The target was a GntR family DNA-binding transcriptional regulator from Nocardiopsaceae, or possibly one domain of it: MAIDLDGPEFLRDQVAAILRGRISSGEYPPRRRIPPELELMDEFKVSRPTVRAALSILEAEGLIVTLRGKGRYVTGHLPPDANE

The starting binder was a nanobody of 115 residues: EVQLVESGGGLVQAGESLRLSCAASGSIDIILYMGWYRQPPGKQREGVAAITIDDNTRYAESVKGRFAISKANAKNTVYLQMNSLRPEDTAVYYCKVDDLEAEYWGQGTQVTVSS

This is the structural model for those sequences.
């Protein structure tokens, strides 16, 4: 999925959607650290504030947590999303 | 080893409340989230609510506005306040804790809501 600079969606929402897809597919596995902000900035060609806003969306959704000194980690299949 | 002990289940009438507790003990790594699942009679286990280390909460749509999850970090304990109970809420309720190493499950506590 590509970022659409000319589309109606904010870049932070587009980045969040891509990362959410990676979490749900298992590309970013539970209990593991996701790539750091600088790596995500380089991949998506977006600013650090945009990456941070996208990560904040995922964190508010409970899909990742920040562990101080360790980075951001995937929570896995949180209820209700963790059920069948 | 981690142990989860659930309590607070029982038999109640529709419209009443119950509060479930789950205390985690043992060699717990950094907890990522704590949550509740339930298994209604003859159905698959389903997620009910979760609370992350960052205090973000999630609820199944069927329980929003009626159930509230909370935690007491000093006691490694998660709670589920269940208000306005309905017969459809009848199930075995399971506590789950995810830390950096693994997921852990309680043995379950029965909640039965009669009409």
């Amino acid at each position: 999925m590509a970022i659409d600079l000319d589309g109606p969606e904010f870049l932070r929402d587009q980045v969040a959607a891509i990362l959410r897809g990676r979490i749900s597919s298992g590309e970013y596995p539970p209990r593991r650290r996701i790539p750091p902000e600088l790596e995500l900035m380089d991949e998506f060609k977006v600013s650090r504030p945009t990456v941070r806003a996208a990560l904040s969306i995922l964190e508010a959704e409970g899909l990742i947590v920040t562990l101080r000194g360790k980075g951001r980690y995937v929570t896995g299949h949180l209820p209700p999303d963790a059920n069948e | 080893e981690v142990q989860l002990v659930e309590s607070g289940g029982g038999l109640v009438q529709a419209g009443e409340s119950l509060r479930l507790s789950c205390a985690a003990s043992g060699s717990i790594d950094i907890i990522l989230y704590m949550g509740w699942y339930r298994q209604p009679p003859g159905k698959q286990r389903e997620g009910v609510a979760a609370i992350t280390i960052d205090d973000n909460t999630r609820y199944a749509e069927s329980v929003k506005g009626r159930f509230a999850i909370s935690k007491a970090n000093a006691k490694n304990t998660v709670y589920l306040q269940m208000n306005s109970l309905r017969p459809e809420d009848t199930a075995v309720y399971y506590c789950k804790v995810d830390d950096l190493e693994a997921e852990y499950w309680g043995q379950g506590t029965q909640v039965t809501v009669s009409s």

The site on the target took in a helical stretch from Glu59 to Glu61, strand residues including Val65, Thr66, Leu67, Lys70 and Tyr73, and loops carrying Arg31 and the segment from Thr75 to Asp81. The nanobody's CDR1 lay against Leu67 and that segment, CDR2 reached across Glu59, Val65 and Leu78, and CDR3 met Arg31, Leu67 and Tyr73. Nanobody residues are numbered sequentially, without an antibody numbering scheme.

None of these binders was made or assayed; all structures and binding effects were computed. Each mutant was built on the running best, initially the starting nanobody, and compared with it.

## Mutant 1: position 101

Serine in place of Glu101, in CDR3, left predicted affinity about where it was. Both side chains only grazed the target's Arg31, so the glutamate's charge seemed to contribute little. The binder's Asp98 picked up a hydrogen bond to the backbone of target Gly76, but the running best stayed the same.

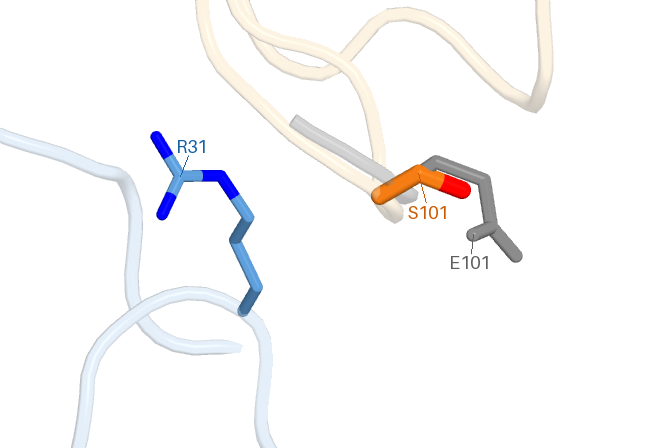
Serine in place of binder Glu101 near target Arg31, with the old side chain gray, the new one orange and target residues blue. Here and below, any dashes link polar atoms that lie close in one sampled model; the text goes by what most predictions agree on, which may be fewer bonds.

## Mutant 2: position 54

With tyrosine in place of Asp54, in CDR2, computed binding went down sharply. The aspartate had rested against target Glu59 and Val65, close to the like charge of Glu59, and hydrogen-bonded to the backbone of Thr66. The mutant could not be placed reliably on the target. An aromatic ring may have been too large for this spot, and the replacement was dropped.

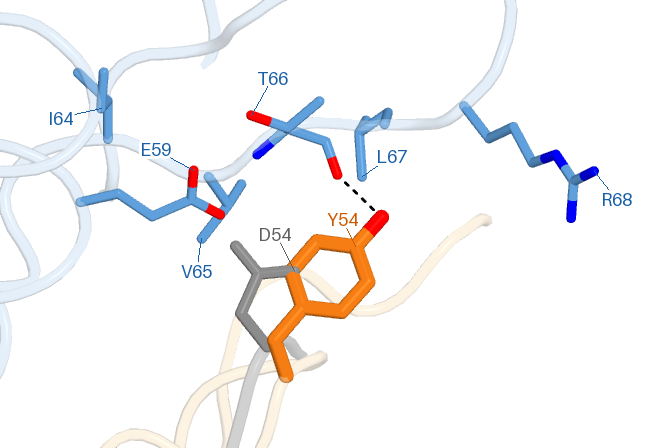
Tyrosine in place of binder Asp54, with target Glu59 and Ile64 through Arg68.

## Mutant 3: position 59

Proline in place of the binder's Tyr59, in CDR2, was predicted to weaken binding and was not kept. The tyrosine had only brushed target Pro80, yet the mutant had no dependable bound arrangement. Proline lacks a backbone NH and restricts the chain's angles, so the cause may have lain in the nanobody's own shape.

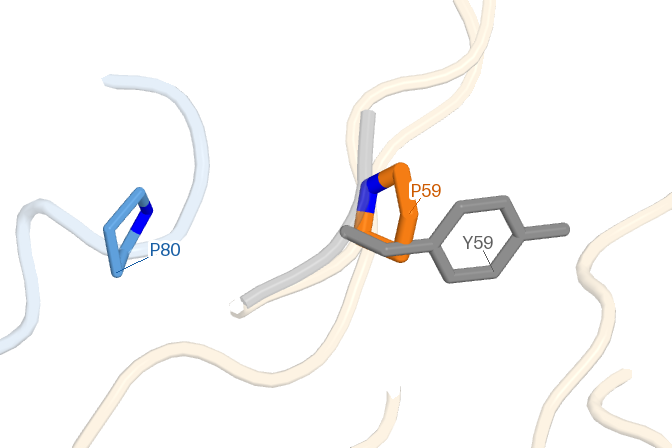
Proline in place of binder Tyr59, beside target Pro80.

## Mutant 4: position 101

Aspartate in place of Glu101 lowered predicted affinity and was set aside. The glutamate had made only marginal contact with target Arg31, and the mutant's position on the target was uncertain. Since aspartate kept the charge and serine had been tolerated, neither charge nor shortening alone accounted for the result.

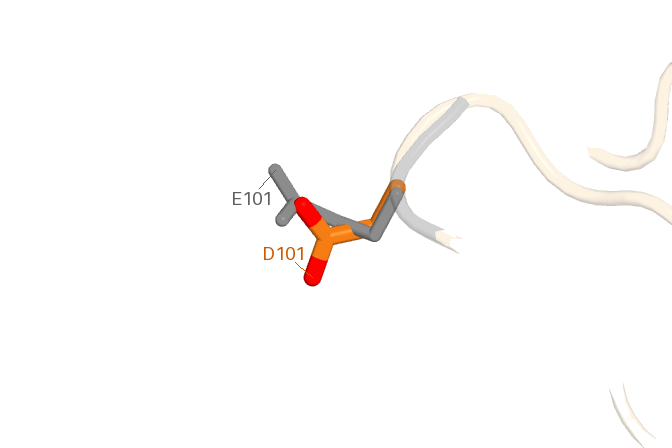
Aspartate in place of binder Glu101, with no target residue near enough to be drawn.

## Mutant 5: position 33

Tryptophan in place of Tyr33, in CDR1, was predicted to strengthen binding. The tyrosine had packed against target Thr75, Leu78 and Pro79. Tryptophan kept those contacts and added a hydrogen bond to the backbone of Thr75. Its broad ring and NH donor plausibly suited a loop offering both nonpolar side chains and exposed backbone. Although the binder's Tyr37 lost its hydrogen bond to the backbone of target His77, this mutant became the running best.

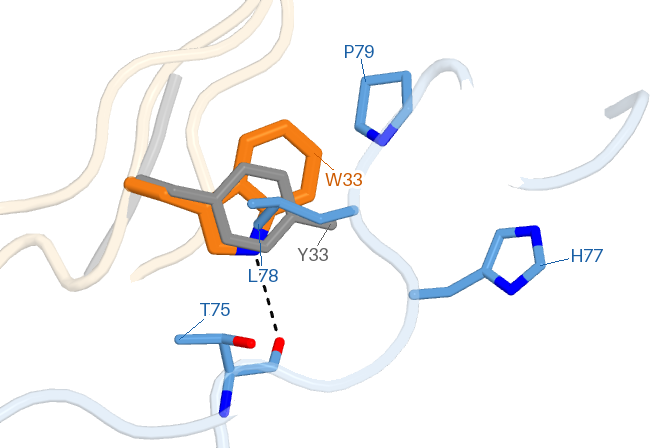
Tryptophan in place of binder Tyr33, with target Thr75, His77, Leu78 and Pro79.

## Mutant 6: position 99

Predicted affinity fell steeply with glutamine in place of Asp99, in CDR3. The aspartate had hydrogen-bonded to target Arg31 through its own backbone, which glutamine could in principle also do. No trustworthy complex emerged, however, and the contacts offered no explanation. Asp99 stayed.

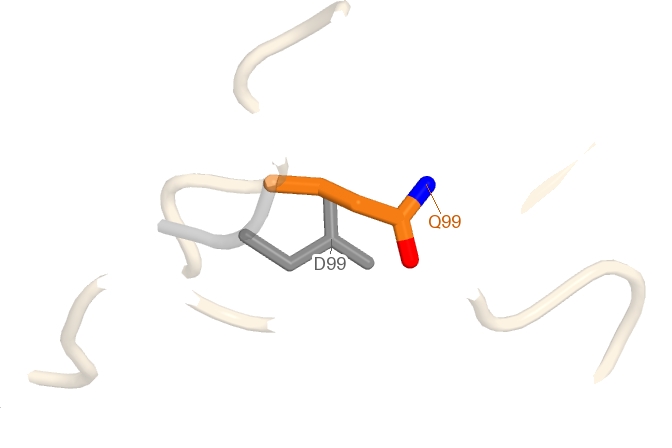
Glutamine in place of binder Asp99, with no target residue within drawing range.

## Mutant 7: position 59

Lysine in place of the binder's Tyr59 made no real difference to computed binding and was not adopted. Like tyrosine, it scarcely reached target Pro80, while the binder's Tyr37 lost a contact with target Glu84. Tolerance of so different a side chain supported the idea that proline's effect had come through the backbone.

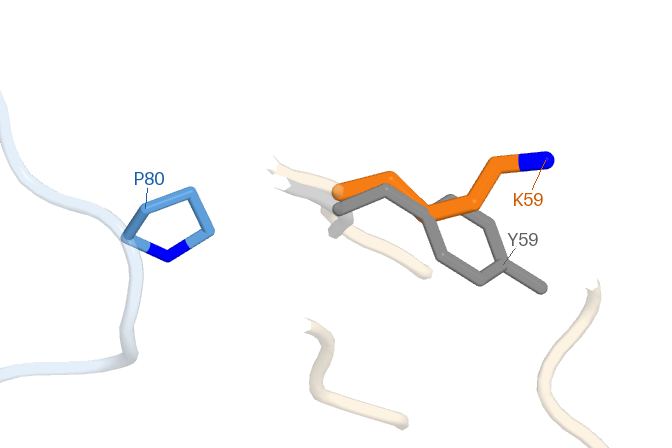
Lysine in place of binder Tyr59, beside target Pro80.

## Mutant 8: position 56

With arginine in place of Asn56, in CDR2, predicted affinity held level. The asparagine had hydrogen-bonded to the backbone of target Glu59 and touched target Ala60; arginine instead lay against Glu59 and formed a salt bridge with it. The binder's Arg58 gained a hydrogen bond to the backbone of target Glu61. Meanwhile, binder Asp54 lost its packing against target Glu59 and Val65, and binder Ala102 lost a backbone hydrogen bond to target Arg31. Gains and losses apparently cancelled, and Asn56 was retained.

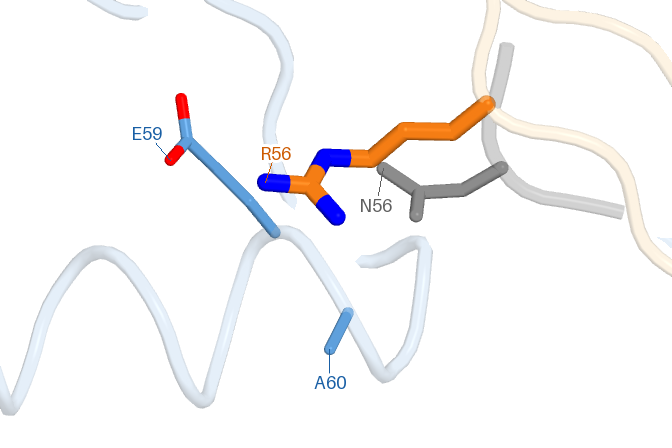
Arginine in place of binder Asn56, with target Glu59 and Ala60.

## Mutant 9: position 50

Computed binding went down with leucine in place of Ala50, in CDR2. Alanine had fitted against target Leu78 and Pro79, whereas leucine reached only Leu78 and the nanobody shifted. Binder Trp33 found new contacts with target Arg31, Val65 and Gly76, but binder Ile30 came away from Leu67 and Lys70, and binder Leu32 from Arg31. The larger side chain probably acted as a wedge, and it was not carried forward.

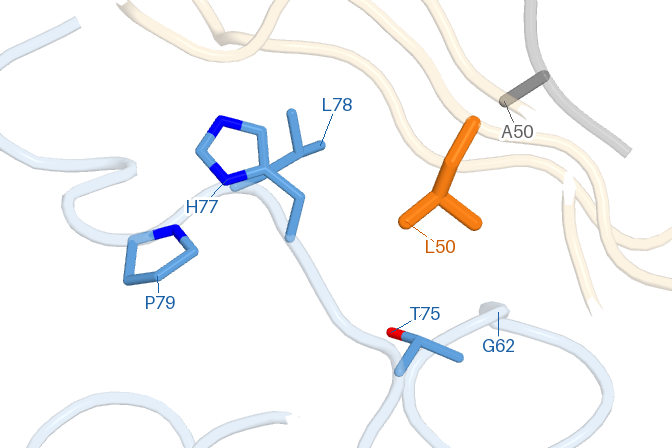
Leucine in place of binder Ala50, with target Gly62, Thr75, His77, Leu78 and Pro79.

## Mutant 10: position 54

Asparagine in place of Asp54 raised predicted affinity. It preserved the packing against target Glu59 and Val65 and the hydrogen bond to the Thr66 backbone, and it also packed against Thr66. The likely benefit was relief of repulsion from Glu59. Tyrosine had removed the charge too, but asparagine did so while keeping the aspartate's size and shape. This mutant became the running best.

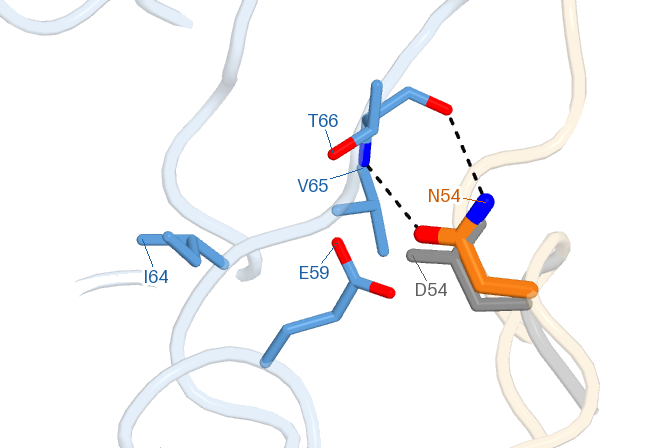
Asparagine in place of binder Asp54, with target Glu59, Ile64, Val65 and Thr66.

## Mutant 11: position 101

Serine in place of Glu101, now alongside Trp33 and Asn54, left computed binding essentially unchanged. Contact with target Arg31 was again slight before and after, and binder Ala102 lost its backbone hydrogen bond to that arginine. Neither change seemed to matter much, and the running best stood.

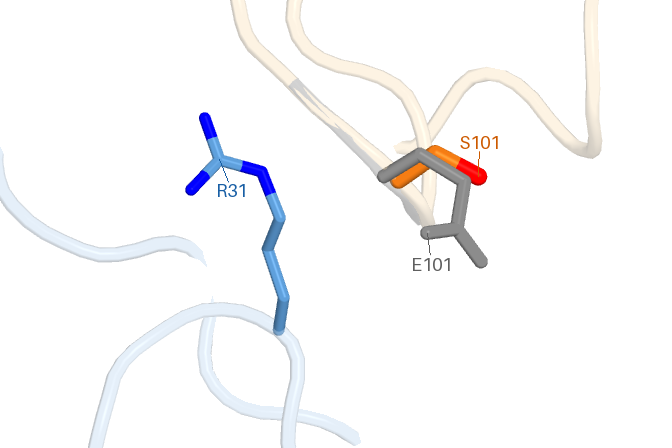
Serine in place of binder Glu101, near target Arg31.

## Mutant 12: position 99

Glutamine in place of Asp99, this time with Asn54 present, was predicted to weaken binding, though less severely than before. The backbone hydrogen bond from position 99 to target Arg31 survived. Binder Glu103 gained a salt bridge to Arg31, while binder Ala102 lost its backbone bond there. These small exchanges did not clearly explain the decline, and glutamine was again dropped.

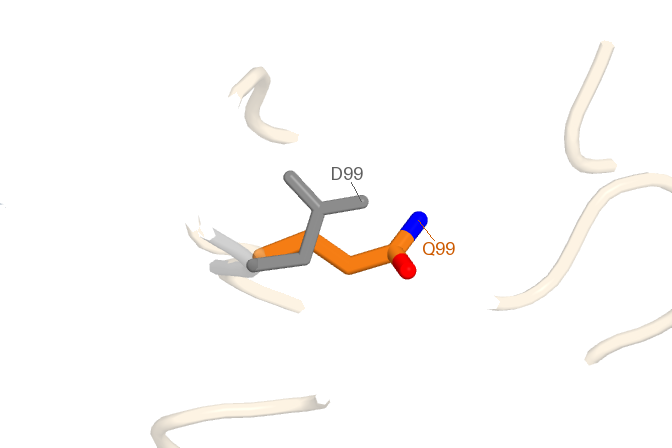
Glutamine in place of binder Asp99, with no target residue close enough to show.

## Mutant 13: positions 53, 56 and 58

Valine in place of Ile53, proline in place of Asn56 and histidine in place of Arg58, all in CDR2, together sent computed binding far down. Valine still packed against target Val65 and Leu67. Proline made no lasting contact, giving up asparagine's hold on target Glu59 and Ala60. Arginine had by now been hydrogen-bonding to the backbone of target Leu78 and Pro80; histidine merely rested against Glu61 and Leu78. Binder Asn54 also lost its packing against target Glu59 and Val65. CDR2 seemed to have loosened broadly, with no single replacement identifiable as the cause, and none was kept.

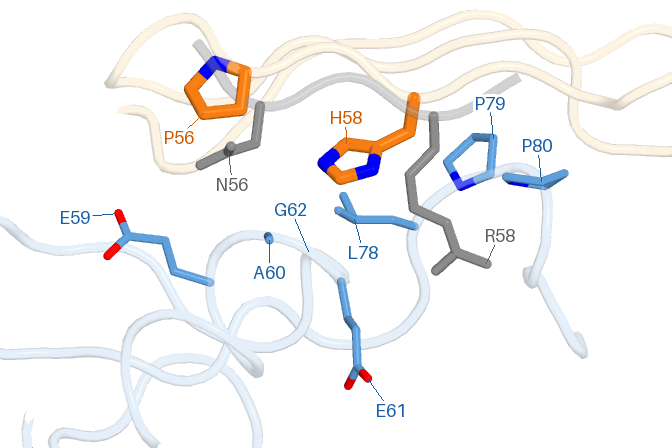
Histidine in place of binder Arg58 and proline in place of Asn56, with target Glu59 through Gly62 and Leu78 through Pro80.

## Mutant 14: positions 58, 98 and 100

Lysine in place of Arg58, leucine in place of Asp98 and tyrosine in place of Leu100 were together predicted to weaken binding greatly. Arg58 had bonded to the backbone of target Leu78 and Pro80, Asp98 had formed a salt bridge with target Arg31, and Leu100 had packed against target Leu67 and Tyr73. The mutant had no credible placement. Leucine could not supply the salt bridge, and tyrosine may have crowded its neighbors, but these effects were not separated. The set was discarded.

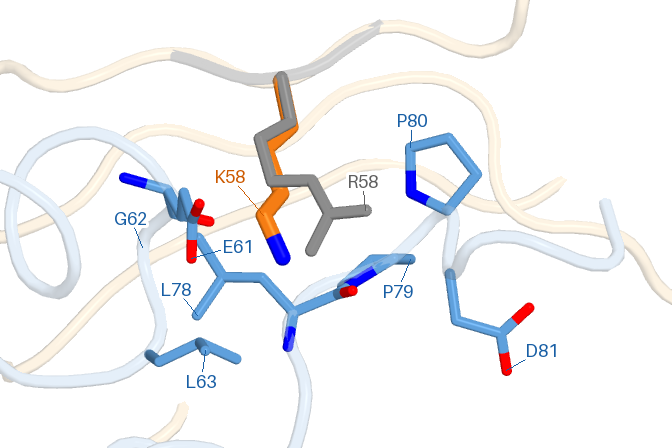
Lysine in place of binder Arg58, laid onto the earlier design's pose, with target Glu61 through Leu63 and Leu78 through Asp81.

## Mutant 15: position 102

Glutamate in place of Ala102, in CDR3, had little effect on predicted affinity and was not taken up. Both residues hydrogen-bonded to target Arg31 through their backbone. The added carboxylate formed no salt bridge, which suggested that merely putting an acid near this arginine was not enough.

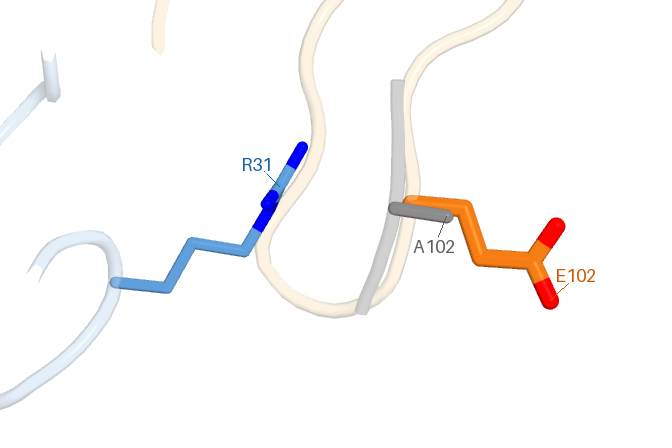
Glutamate in place of binder Ala102, beside target Arg31.

## Mutant 16: positions 58, 99 and 101

With lysine in place of Arg58, threonine in place of Asp99 and serine in place of Glu101, predicted affinity rose. Lysine gave up arginine's backbone hydrogen bonds but packed against target Leu78 and Pro80 and formed a salt bridge with Asp81. Threonine kept the backbone bond to target Arg31, serine barely reached that residue, and binder Ala102 lost its bond to it. The salt bridge was a plausible contributor, though neither lysine nor threonine was tried alone, and serine alone had been neutral. All three were kept in the new running best.

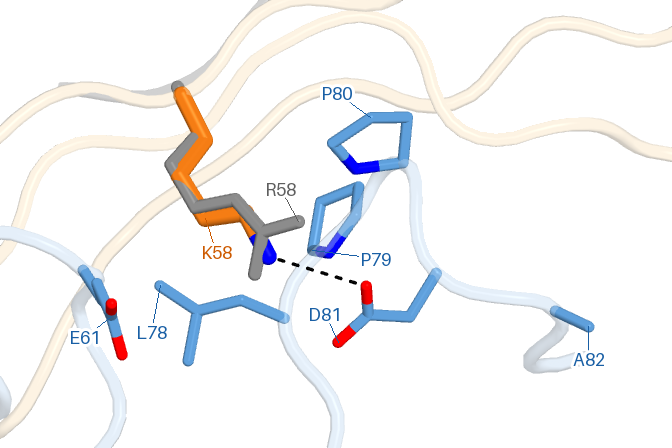
Lysine in place of binder Arg58, with target Glu61 and Leu78 through Ala82.

## The final design

The best design overall was mutant 16: EVQLVESGGGLVQAGESLRLSCAASGSIDIILWMGWYRQPPGKQREGVAAITINDNTKYAESVKGRFAISKANAKNTVYLQMNSLRPEDTAVYYCKVDTLSAEYWGQGTQVTVSS

It differed from the start by Trp33, Asn54, Lys58, Thr99 and Ser101. Its predicted binding was far stronger, and its interface was modelled with confidence.

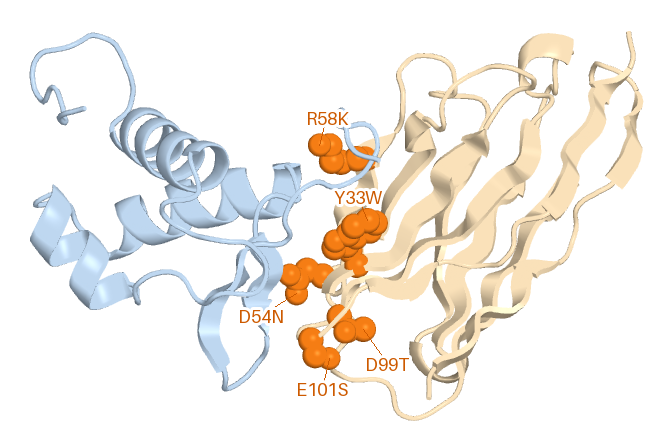
The whole final complex, with the target pale blue, the binder pale orange and the side chains that differ from the start as orange spheres.

## What the target wanted

Against the target's Thr75 to Pro80 loop, the predictions favored tryptophan at binder position 33, offering a broad face and a hydrogen bond donor, together with a small alanine at 50. Near the target's acidic Glu59, they favored a compact, neutral, polar asparagine at 54 that could still bond to the Thr66 backbone. Position 56 accepted asparagine or arginine, and the best design paired a long, positive lysine at 58 with target Asp81.

The best design also retained nonpolar Ile30, Leu32, Ile53 and Leu100 around target Leu67, and the salt bridge from Asp98 to target Arg31, although none of these positions was varied alone. Binder positions 99 and 102 met Arg31 through backbone, and extra acid at 102 brought no predicted benefit.

The predictions argued against bulk at binder positions 50 and 54, negative charge at 54, proline at 59, glutamine at 99 and aspartate at 101. They also disfavored the combinations that stripped CDR2 of hydrogen bonds or replaced Asp98 and Leu100 together.